Side-chain replacements in an antibody against an RlpA-like barrel protein

The surface this antibody covers on its target, a bacterial RlpA-like double-psi beta-barrel domain-containing protein, is made mostly of loops, bordered by strands and a helix. Every structure and binding outcome here is a computational prediction, and none has been measured.

Target sequence: MTKSTLVLATAALFLGASATQSQAQSRSGRAAYNLPSRHMTTAARYEPIGSILKVTNPHTGKTITVRVDGRGPYNGNRILDLSTGSFKALYGSLGRGVGPVKYTVIKRGK

Starting antibody variable domains: VH: EVQLQESGPSLVKPSQTLSLTCSVTGDSDTDGNLSWIRKFPGNKLEYMGYISKNGITDYHPSLKSRISITRDTSKNQYYLQLNSVTTEDTATYYCARGGFEYWGQGTSVTVSS VL: DIVLTQSPATLSVTPGDSVSLSCRASQSVDKNLHWYQQKSHESPRLLIKYASILASGIPSRFSGSGSGTDFTLSINSVETEDFGMYFCQQSNDNLYTFGGGTKLEIK

The predicted pose of the binder on its target:
């Protein structure tokens, strides 16, 4: 009973570890904002609509969770166009207009 | 790299409109807001407002009735209008980009009869 | 309005001294506090962003600390090029405000 149960539990933990490693991929770049919205959303250059991102301001460590609801931007080194609510949460205010960002993909959309 | 330069009149009469231009060169990689800041005699700095890449503006409440920030994207130029000026609007005016990593050289404006 | 109070108003030092400049906010600004240097006839220059992050190209003798309401800019071994005005600025809301400044001058 004991050794067989440990083997099954070990296999389950192994599968969980593999999924965690694949979700640890990250990207760095710059984020701006577009249209006013209080929703925690973003357009994303590299991530499909429906993706969930853990987004960090690398200067403060402030971290937010956003849903991808659009695509772009496609030029320069901007990787996200955040909602104004998300940008405020990440940077404190809107006045800078653009800021450094990194993110990890929590859940990939289709 | 980004370069910003303010231009406009150095002398404006009271009750008239102050109009300044900020010309931006050397930057296609920075999408930050364009802000106007002024420094009064006595080294007091005042944020005046910004315009975003999408044309969204925000203004200091004490200036909101008199200020307009606009842009011409084809010229990469930004404009400040301040209506009904008084001698208390005498200052050096700066434009700045983003989180104020880049500033223009400043333009000195005197409001006097 | 978030008021930023800088002290001292003037700090007279000899090159080689180490100094600290204070900025106190009337309410919490978290880490949304930035420092600028302005020398005579020049534009402001960003030194420190988000309380403690050195801006690009700024010498390592400058450092910043603090969070909430109390912030410090430190200069380790002041050099002759460091004399001038120093301002703090908060970005915790859209109505940005600046401190009144500290003049760093040669003794």
């Amino acid at each position: 009973m004991t050794k067989s149960t440990l083997v099954l539990a070990t296999a389950a933990l192994f599968l969980g570890a593999s999924a965690t490693q694949s979700q640890a991929q990250s990207r760095s770049g710059r984020a701006a904002y577009n249209l006013p919205s209080r929703h925690m959303t973003t357009a994303a250059r590299y991530e499909p609509i429906g993706s969930i991102l853990k987004v960090t301001n690398p200067h403060t460590g402030k971290t937010i969770t956003v849903r991808v609801d659009g695509r772009g931007p496609y030029n320069g080194n901007r990787i996200l166009d955040l909602s104004t609510g998300s940008f405020k949460a990440l940077y404190g205010s809107l006045g800078r207009g653009v800021g450094p960002v990194k993110y990890t993909v929590i859940k990939r959309g289709k | 790299e980004v370069q910003l330069q303010e231009s406009g009149p150095s002398l404006v009469k009271p009750s008239q409109t102050l109009s300044l231009t900020c010309s931006v060169t050397g930057d296609s990689d920075t999408d930050g807001n364009l802000s106007w800041i002024r420094k009064f005699p006595g080294n007091k700095l005042e944020y005046m407002g910004y315009i975003s890449k999408n044309g969204i503006t925000d203004y200091h409440p004490s200036l909101k009735s008199r200020i307009s920030i606009t842009r011409d994207t084809s010229k990469n130029q930004y404009y400040l209008q301040l209506n009904s000026v008084t001698t208390e609007d005498t200052a050096t005016y700066y434009c700045a980009r983003g989180g104020f990593e880049y500033w223009g050289q400043g333009t000195s404006v005197t409001v006097s009869s | 309005d978030i008021v930023l109070t800088q002290s001292p108003a003037t700090l007279s030092v000899t090159p080689g001294d180490s100094v600290s400049l204070s900025c106190r906010a009337s309410q919490s600004v978290d880490k949304n506090l930035h420092w600028y240097q302005q020398k005579s006839h020049e534009s402001p220059r960003l030194l420190i962003k988000y309380a403690s992050i050195l801006a690009s190209g700024i010498p390592s003798r400058f450092s910043g600390s603090g969070s909430g309401t109390d912030f410090t800019l430190s200069i380790n071994s002041v050099e002759t090029e460091d004399f001038g005005m120093y301002f703090c600025q908060q970005s915790n809301d859209n109505l940005y405000t600046f401190g009144g400044g500290t003049k760093l001058e040669i003794k």

Numbering runs sequentially along each chain. Antibody residues are marked heavy-chain or light-chain, and all others belong to the target. Each mutant is built from and compared with the baseline, the best design so far.

What happens with heavy-chain N54L and light-chain D93W? The asparagine hydrogen-bonds to target Asn34, and the aspartate grazes Gly92 and Ser93. Predicted affinity decreases, so the starting design remains the baseline. The mutant cannot be placed reliably; leucine's inability to keep the hydrogen bond and tryptophan's bulk are both possible causes.

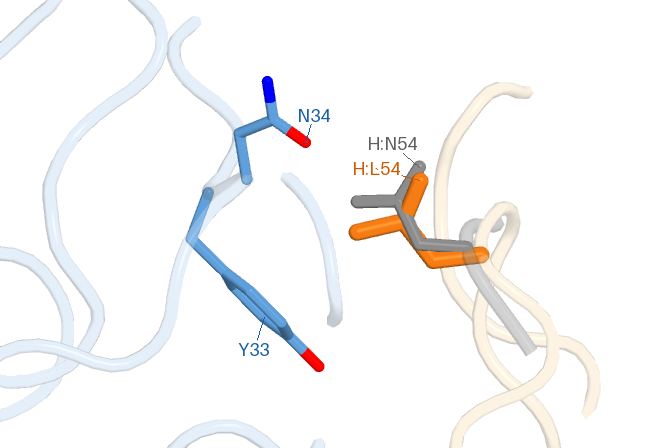
Heavy-chain N54L near target Tyr33 and Asn34, with the old side chain gray, the new one orange and target residues blue. Each close-up shows one of several predicted models, with close polar atoms joined by dashes; the description keeps to bonds found in a majority of the models.

How do light-chain Y50W and N94D fare? The tyrosine rests against target His59 and Thr60 and hydrogen-bonds to Arg96, while the asparagine bonds to the Leu94 backbone. The predicted gain is large, and both replacements enter the baseline. Tryptophan lies against His59, Thr60, Tyr91 and Arg96. Aspartate keeps the backbone bond, touches Ser93 and forms a salt bridge with Lys88. A broader ring and a complementary charge plausibly both help, though their shares cannot be separated.

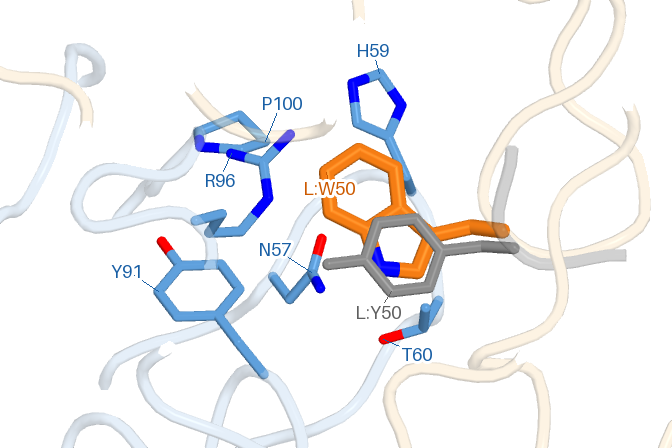
Light-chain Y50W among target His59, Thr60, Tyr91 and Arg96.

What if two glycines acquire side chains, through heavy-chain G32Y and G99D? Both skim target Arg96, and the first also skims Val98. Predicted affinity increases, and both are carried forward. Tyrosine settles against Val98, which may bury useful nonpolar surface. The aspartate hardly contacts Arg96, and heavy-chain Glu101 loses its salt bridge to that residue, so any benefit from the new charge may act at longer range.

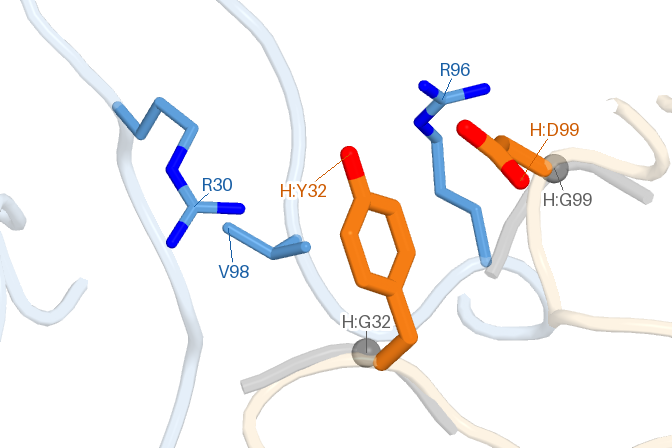
Heavy-chain G32Y and G99D beside target Arg30, Arg96 and Val98.

What follows from heavy-chain D99Y with light-chain D93E? The first aspartate brushes target Arg96, the second Gly92 and Ser93. A large predicted loss leaves the baseline unchanged. No dependable binding arrangement emerges, so crowding by the tyrosine and removal of charge near Arg96 are only guesses.

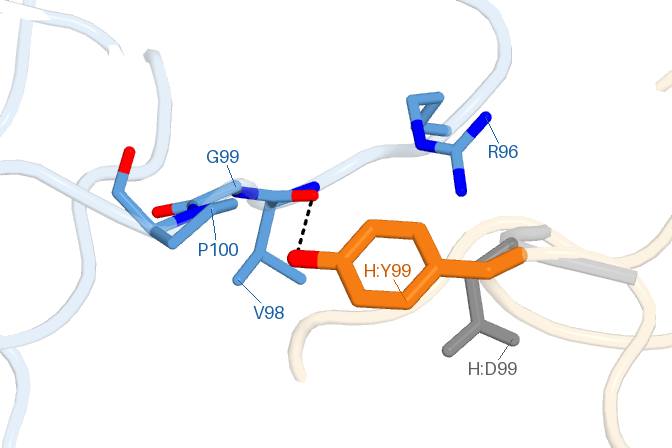
Heavy-chain D99Y near target Arg96, Val98 and Pro100.

How does heavy-chain Y32D combine with the light-chain reversion W50Y? The existing tyrosine covers target Val98, and the tryptophan spans His59, Thr60, Tyr91 and Arg96. Predicted affinity decreases sharply, and neither is kept. The aspartate leaves Val98 for a salt bridge with Arg30, while the restored tyrosine hydrogen-bonds to Arg96 but misses Tyr91. Polar contacts apparently fail to repay the lost aromatic packing.

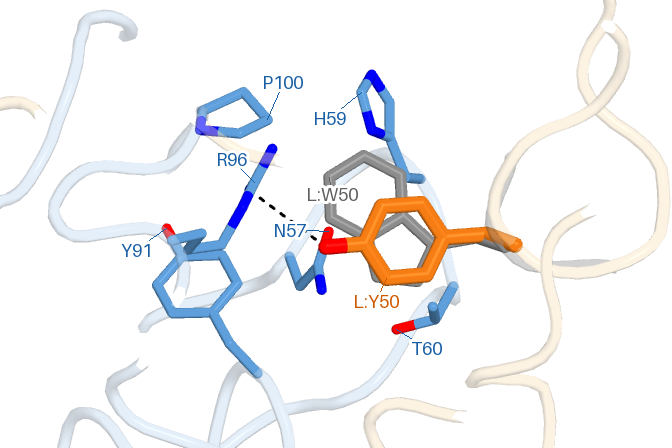
Light-chain W50Y among target His59, Thr60, Tyr91 and Arg96.

What about heavy-chain D31L and D99E? The first aspartate forms a salt bridge with target Arg78 and touches Val98; the second just reaches Arg96. The pair is dropped after a large predicted loss. Glutamate gains a salt bridge with Arg96, but leucine finds no lasting contact, and heavy-chain Asn33 loses its backbone bond to Arg96. The interactions surrendered seem to outweigh the new ones.

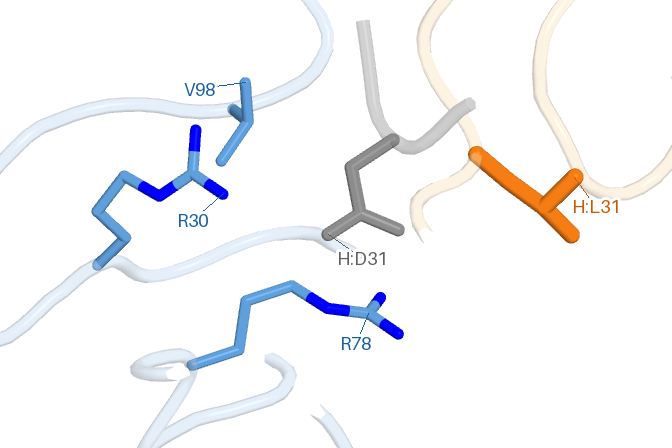
Heavy-chain D31L near target Arg30, Arg78 and Val98.

Where do heavy-chain D99G and light-chain D94E lead? The former aspartate borders target Arg96, while the latter pairs with Lys88, touches Ser93 and bonds to the Leu94 backbone. Predicted affinity decreases greatly, and the baseline holds. Glutamate keeps the backbone bond but loses Lys88, suggesting that length matters as well as charge. Glycine may share responsibility, although heavy-chain Glu101 regains its bridge to Arg96.

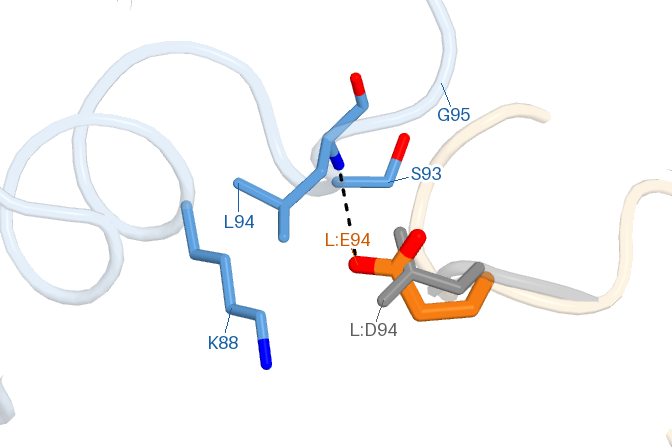
Light-chain D94E beside target Lys88, Ser93 and Leu94.

What comes of heavy-chain D99Q with light-chain Y96G? The aspartate grazes target Arg96, and the tyrosine lies along Ser93 and Gly95, hydrogen-bonding to both. This mutant is set aside with a large predicted loss. Glutamine hydrogen-bonds to Arg96, but glycine makes no stable contact, the antibody shifts, and the Lys88 salt bridge breaks. The tyrosine probably helps position the interface.

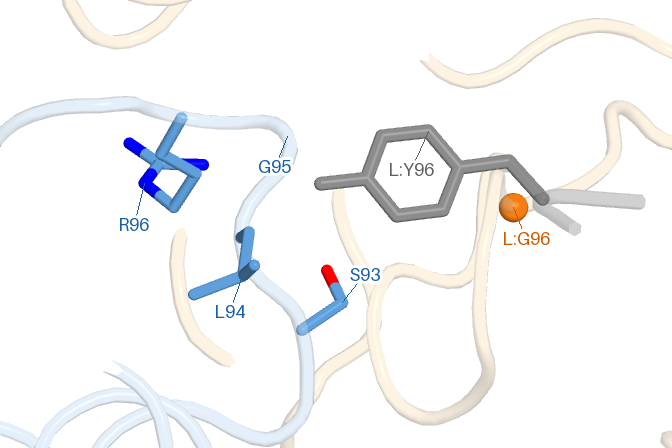
Light-chain Y96G along the target loop from Ser93 to Arg96.

How does the interface respond to heavy-chain N33H and Y50N? The asparagine hydrogen-bonds to target Tyr33 and the backbone from Leu94 to Arg96; the tyrosine leans on Leu94 and Gly95. Predicted affinity is essentially unchanged, and the baseline stays. Histidine preserves most of the bonds and adds packing against Tyr33, while the new asparagine scarcely reaches Gly95. Either both replacements are tolerated or their effects cancel.

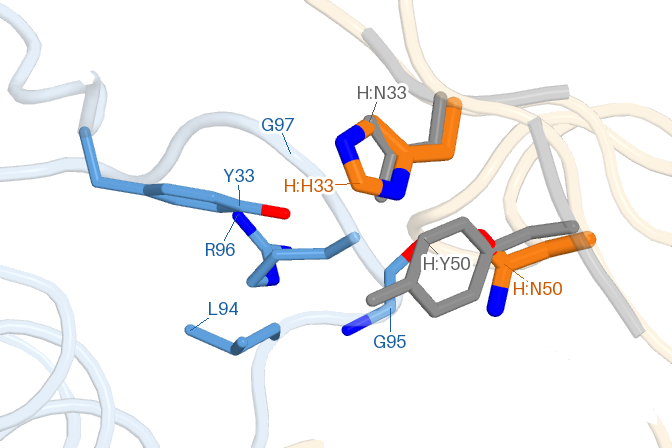
Heavy-chain N33H and Y50N near target Tyr33 and the loop from Leu94 to Gly97.

What do heavy-chain D99Q and light-chain S91I do together? The aspartate skims target Arg96, and the serine bonds through its backbone to Ser93. They bring a large predicted loss and are discarded. The modelled placement is too uncertain to give contacts, though a branched isoleucine might crowd the target loop.

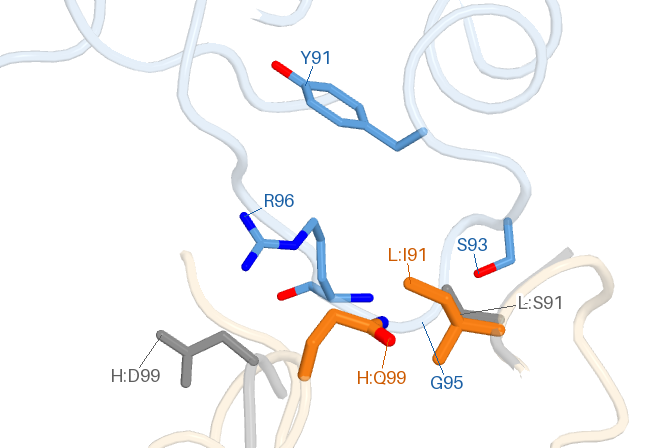
Light-chain S91I and heavy-chain D99Q around target Tyr91, Ser93, Gly95 and Arg96.

What is the effect of two added acids, light-chain S91D and Y96D? The serine's backbone bonds to target Ser93, and the tyrosine holds Ser93 and Gly95. Predicted affinity decreases, so neither stays. Light-chain Asp91 keeps the backbone bond and bridges to Arg96, but light-chain Asp96 retains only a glancing contact with Ser93. Losing the ring likely costs more than the salt bridge returns.

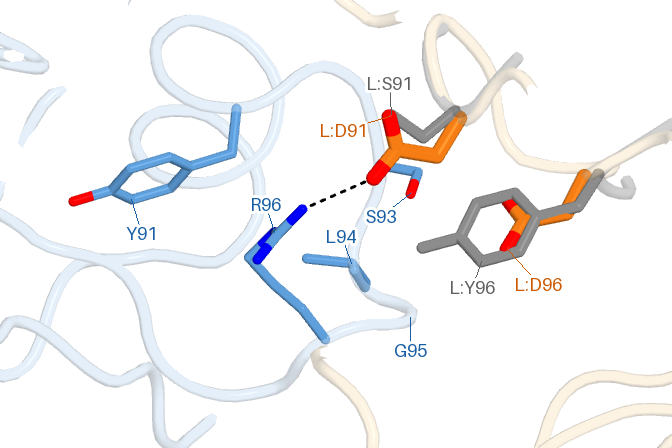
Light-chain S91D and Y96D beside target Tyr91 and the loop from Ser93 to Arg96.

How does heavy-chain D99Y behave alongside light-chain K31Q? The aspartate brushes target Arg96, and the lysine rests on Thr60. Predicted affinity decreases steeply, leaving the baseline in place. There is no trustworthy complex to interpret. Both mutants carrying this tyrosine behave alike, which casts suspicion on it without isolating it.

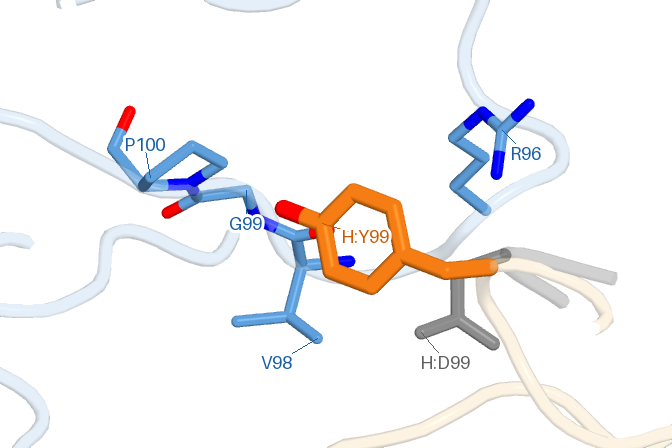
Heavy-chain D99Y beside target Arg96, Val98, Gly99 and Pro100.

What about the conservative heavy-chain pair D31E and D99N? The first aspartate contacts target Arg78 and Val98, and the second borders Arg96. The result is a predicted loss, and the pair is not retained. Glutamate keeps both contacts, including the salt bridge, and asparagine still grazes Arg96. The contacts do not explain the loss, though removing a charge near Arg96 could contribute.

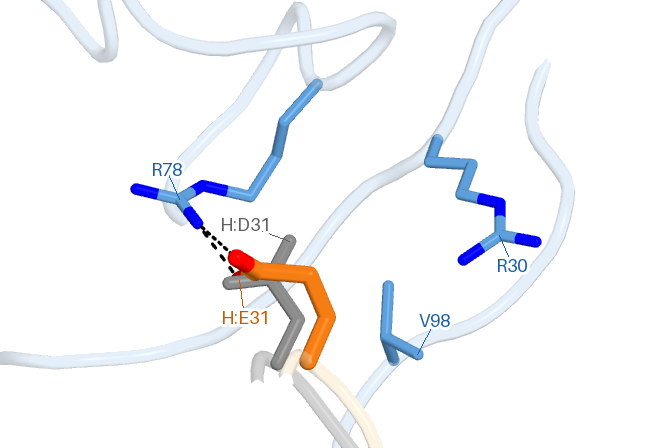
Heavy-chain D31E near target Arg30, Arg78 and Val98.

What changes with light-chain I53E and N92K? The isoleucine sits against target His59, and the asparagine skims Gly92. A large predicted loss rules the mutant out. Glutamate hydrogen-bonds to His59 and lysine remains peripheral, while light-chain Ser91 and Tyr96 lose their bonds to Ser93 and Gly95, respectively. Disturbing those neighbors may be the cost, along with reduced nonpolar packing.

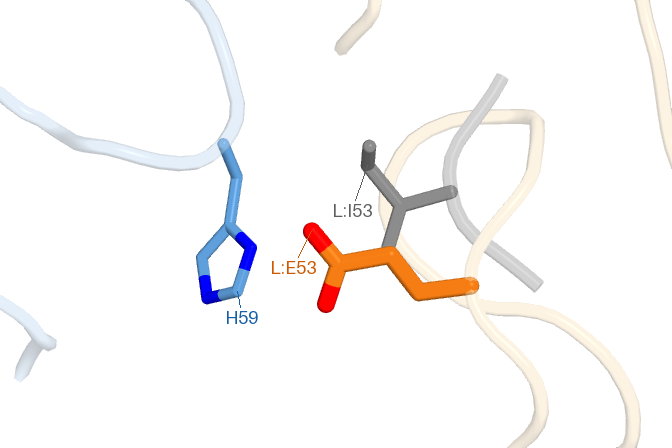
Light-chain I53E next to target His59.

How do heavy-chain Y32T and light-chain W50Q compare with the baseline? The tyrosine meets target Val98, and the tryptophan covers His59, Thr60, Tyr91 and Arg96. Predicted affinity decreases greatly, so both rings stay. Threonine still touches Val98, but glutamine reaches only His59 and Thr60. The smaller contact surface is a likely cause, and a new bridge from heavy-chain Asp99 to Arg96 does not offset it.

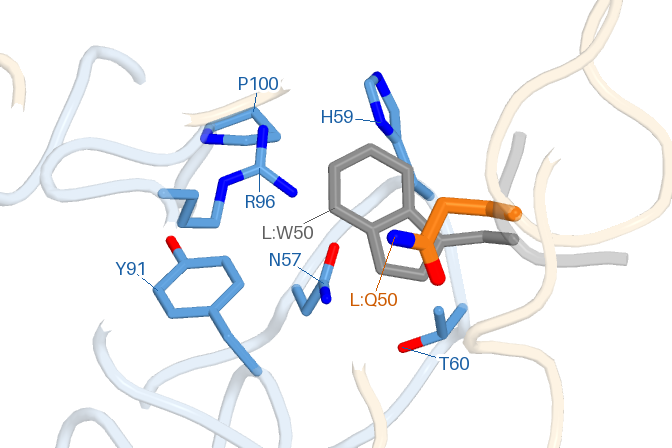
Light-chain W50Q among target His59, Thr60, Tyr91 and Arg96.

What happens with two leucines, heavy-chain D99L and light-chain Y96L? The aspartate lightly contacts target Arg96, while the tyrosine bonds to Ser93 and Gly95. The predicted loss is large, and neither is adopted. The heavy-chain leucine nestles against Gly95 and Arg96, but the light-chain one hardly reaches Ser93, and light-chain Trp50 loses Arg96. Hydrophobicity alone seems unable to substitute for tyrosine's reach and hydroxyl group.

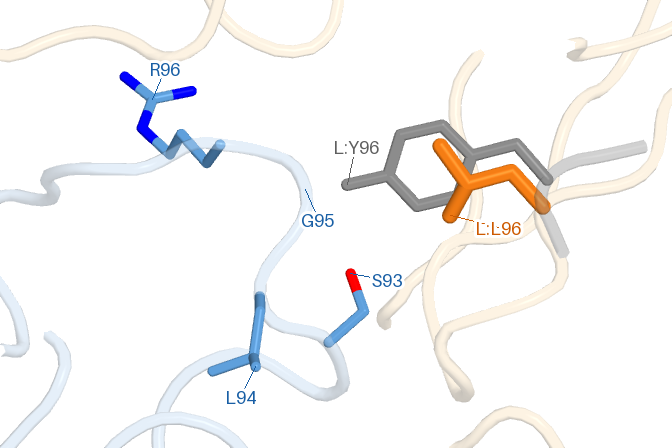
Light-chain Y96L along the target loop from Ser93 to Arg96.

What results from light-chain W50K and D93Y? The tryptophan lies across target His59, Thr60, Tyr91 and Arg96, and the aspartate brushes Gly92 and Ser93. Predicted affinity decreases sharply, and the baseline stands. The mutant has no well-defined placement, but lysine would plausibly sacrifice ring packing while bringing positive charge toward Arg96.

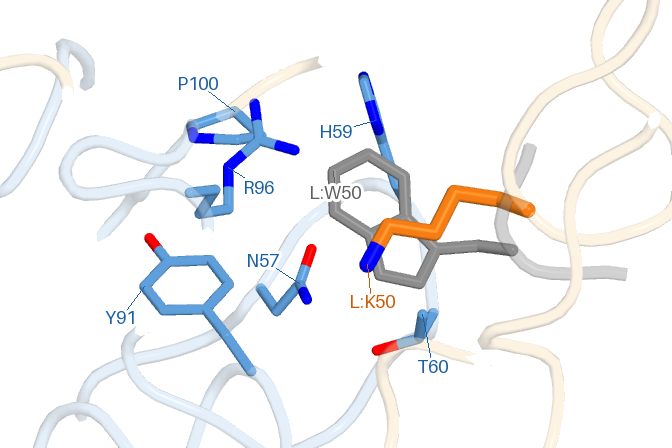
Light-chain W50K among target His59, Thr60, Tyr91 and Arg96.

How do two arginines, heavy-chain Y32R and Y50R, fare? The first tyrosine touches target Val98, the second Leu94 and Gly95. They produce a large predicted loss and are not kept. Heavy-chain Arg50 preserves its predecessor's contacts, whereas heavy-chain Arg32 leaves Val98 and lies close to Arg30. Heavy-chain Asn33 also loses its backbone bond to Arg96. Repulsion and lost packing are reasonable explanations.

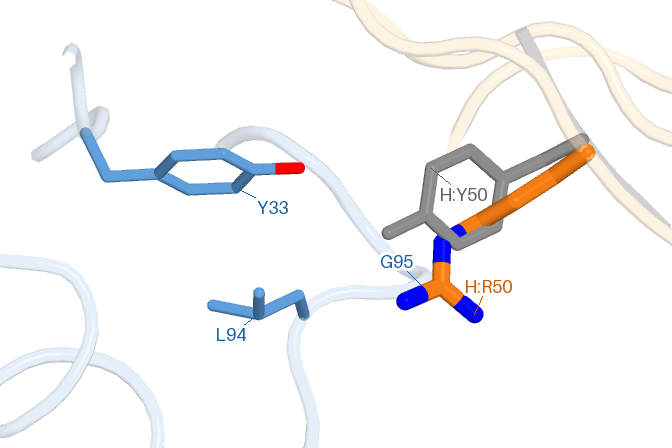
Heavy-chain Y50R near target Tyr33, Leu94 and Gly95.

The best design overall is the third mutant, carrying light-chain Y50W and N94D with heavy-chain G32Y and G99D. It shows a large predicted gain over the start, and its interface is modelled with confidence.

Final sequences: VH: EVQLQESGPSLVKPSQTLSLTCSVTGDSDTDYNLSWIRKFPGNKLEYMGYISKNGITDYHPSLKSRISITRDTSKNQYYLQLNSVTTEDTATYYCARGDFEYWGQGTSVTVSS VL: DIVLTQSPATLSVTPGDSVSLSCRASQSVDKNLHWYQQKSHESPRLLIKWASILASGIPSRFSGSGSGTDFTLSINSVETEDFGMYFCQQSNDDLYTFGGGTKLEIK

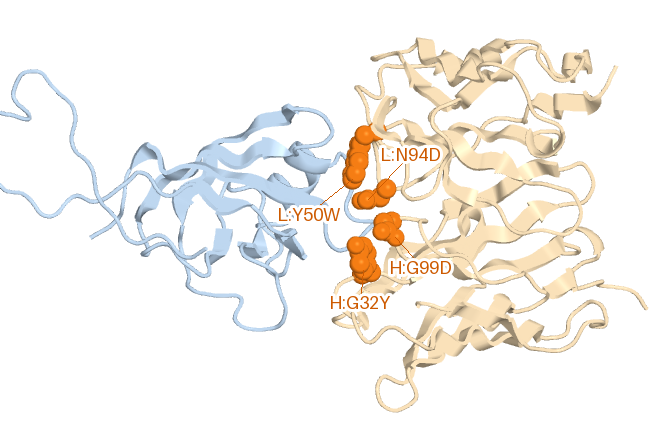
The final complex, with the target pale blue, the antibody pale orange and side chains that differ from the start as orange spheres.

The predictions favor a binder that grips the target loop from Ser93 to Val98 with aromatic rings and hydrogen bonds. Because replacements come in pairs, each position's role is an inference. Light-chain position 50 appears to want a broad tryptophan across His59, Thr60, Tyr91 and Arg96, light-chain 96 a tyrosine bonding to Ser93 and Gly95, and heavy-chain 32 a tyrosine against Val98. Heavy-chain 33 suits a hydrogen-bonding side chain, either asparagine or, alongside heavy-chain Y50N, histidine.

Around that core, the predictions favor aspartates: heavy-chain 31 facing Arg78, light-chain 94 facing Lys88, and heavy-chain 99 near Arg96, although direct contacts do not explain the last. Heavy-chain Asp29 also pairs with Arg30 but is never varied. The changes to avoid are shrinking the light-chain rings, putting positive charge near the target's arginines, disturbing the backbone bond of light-chain Ser91, and giving up established contacts for a new salt bridge.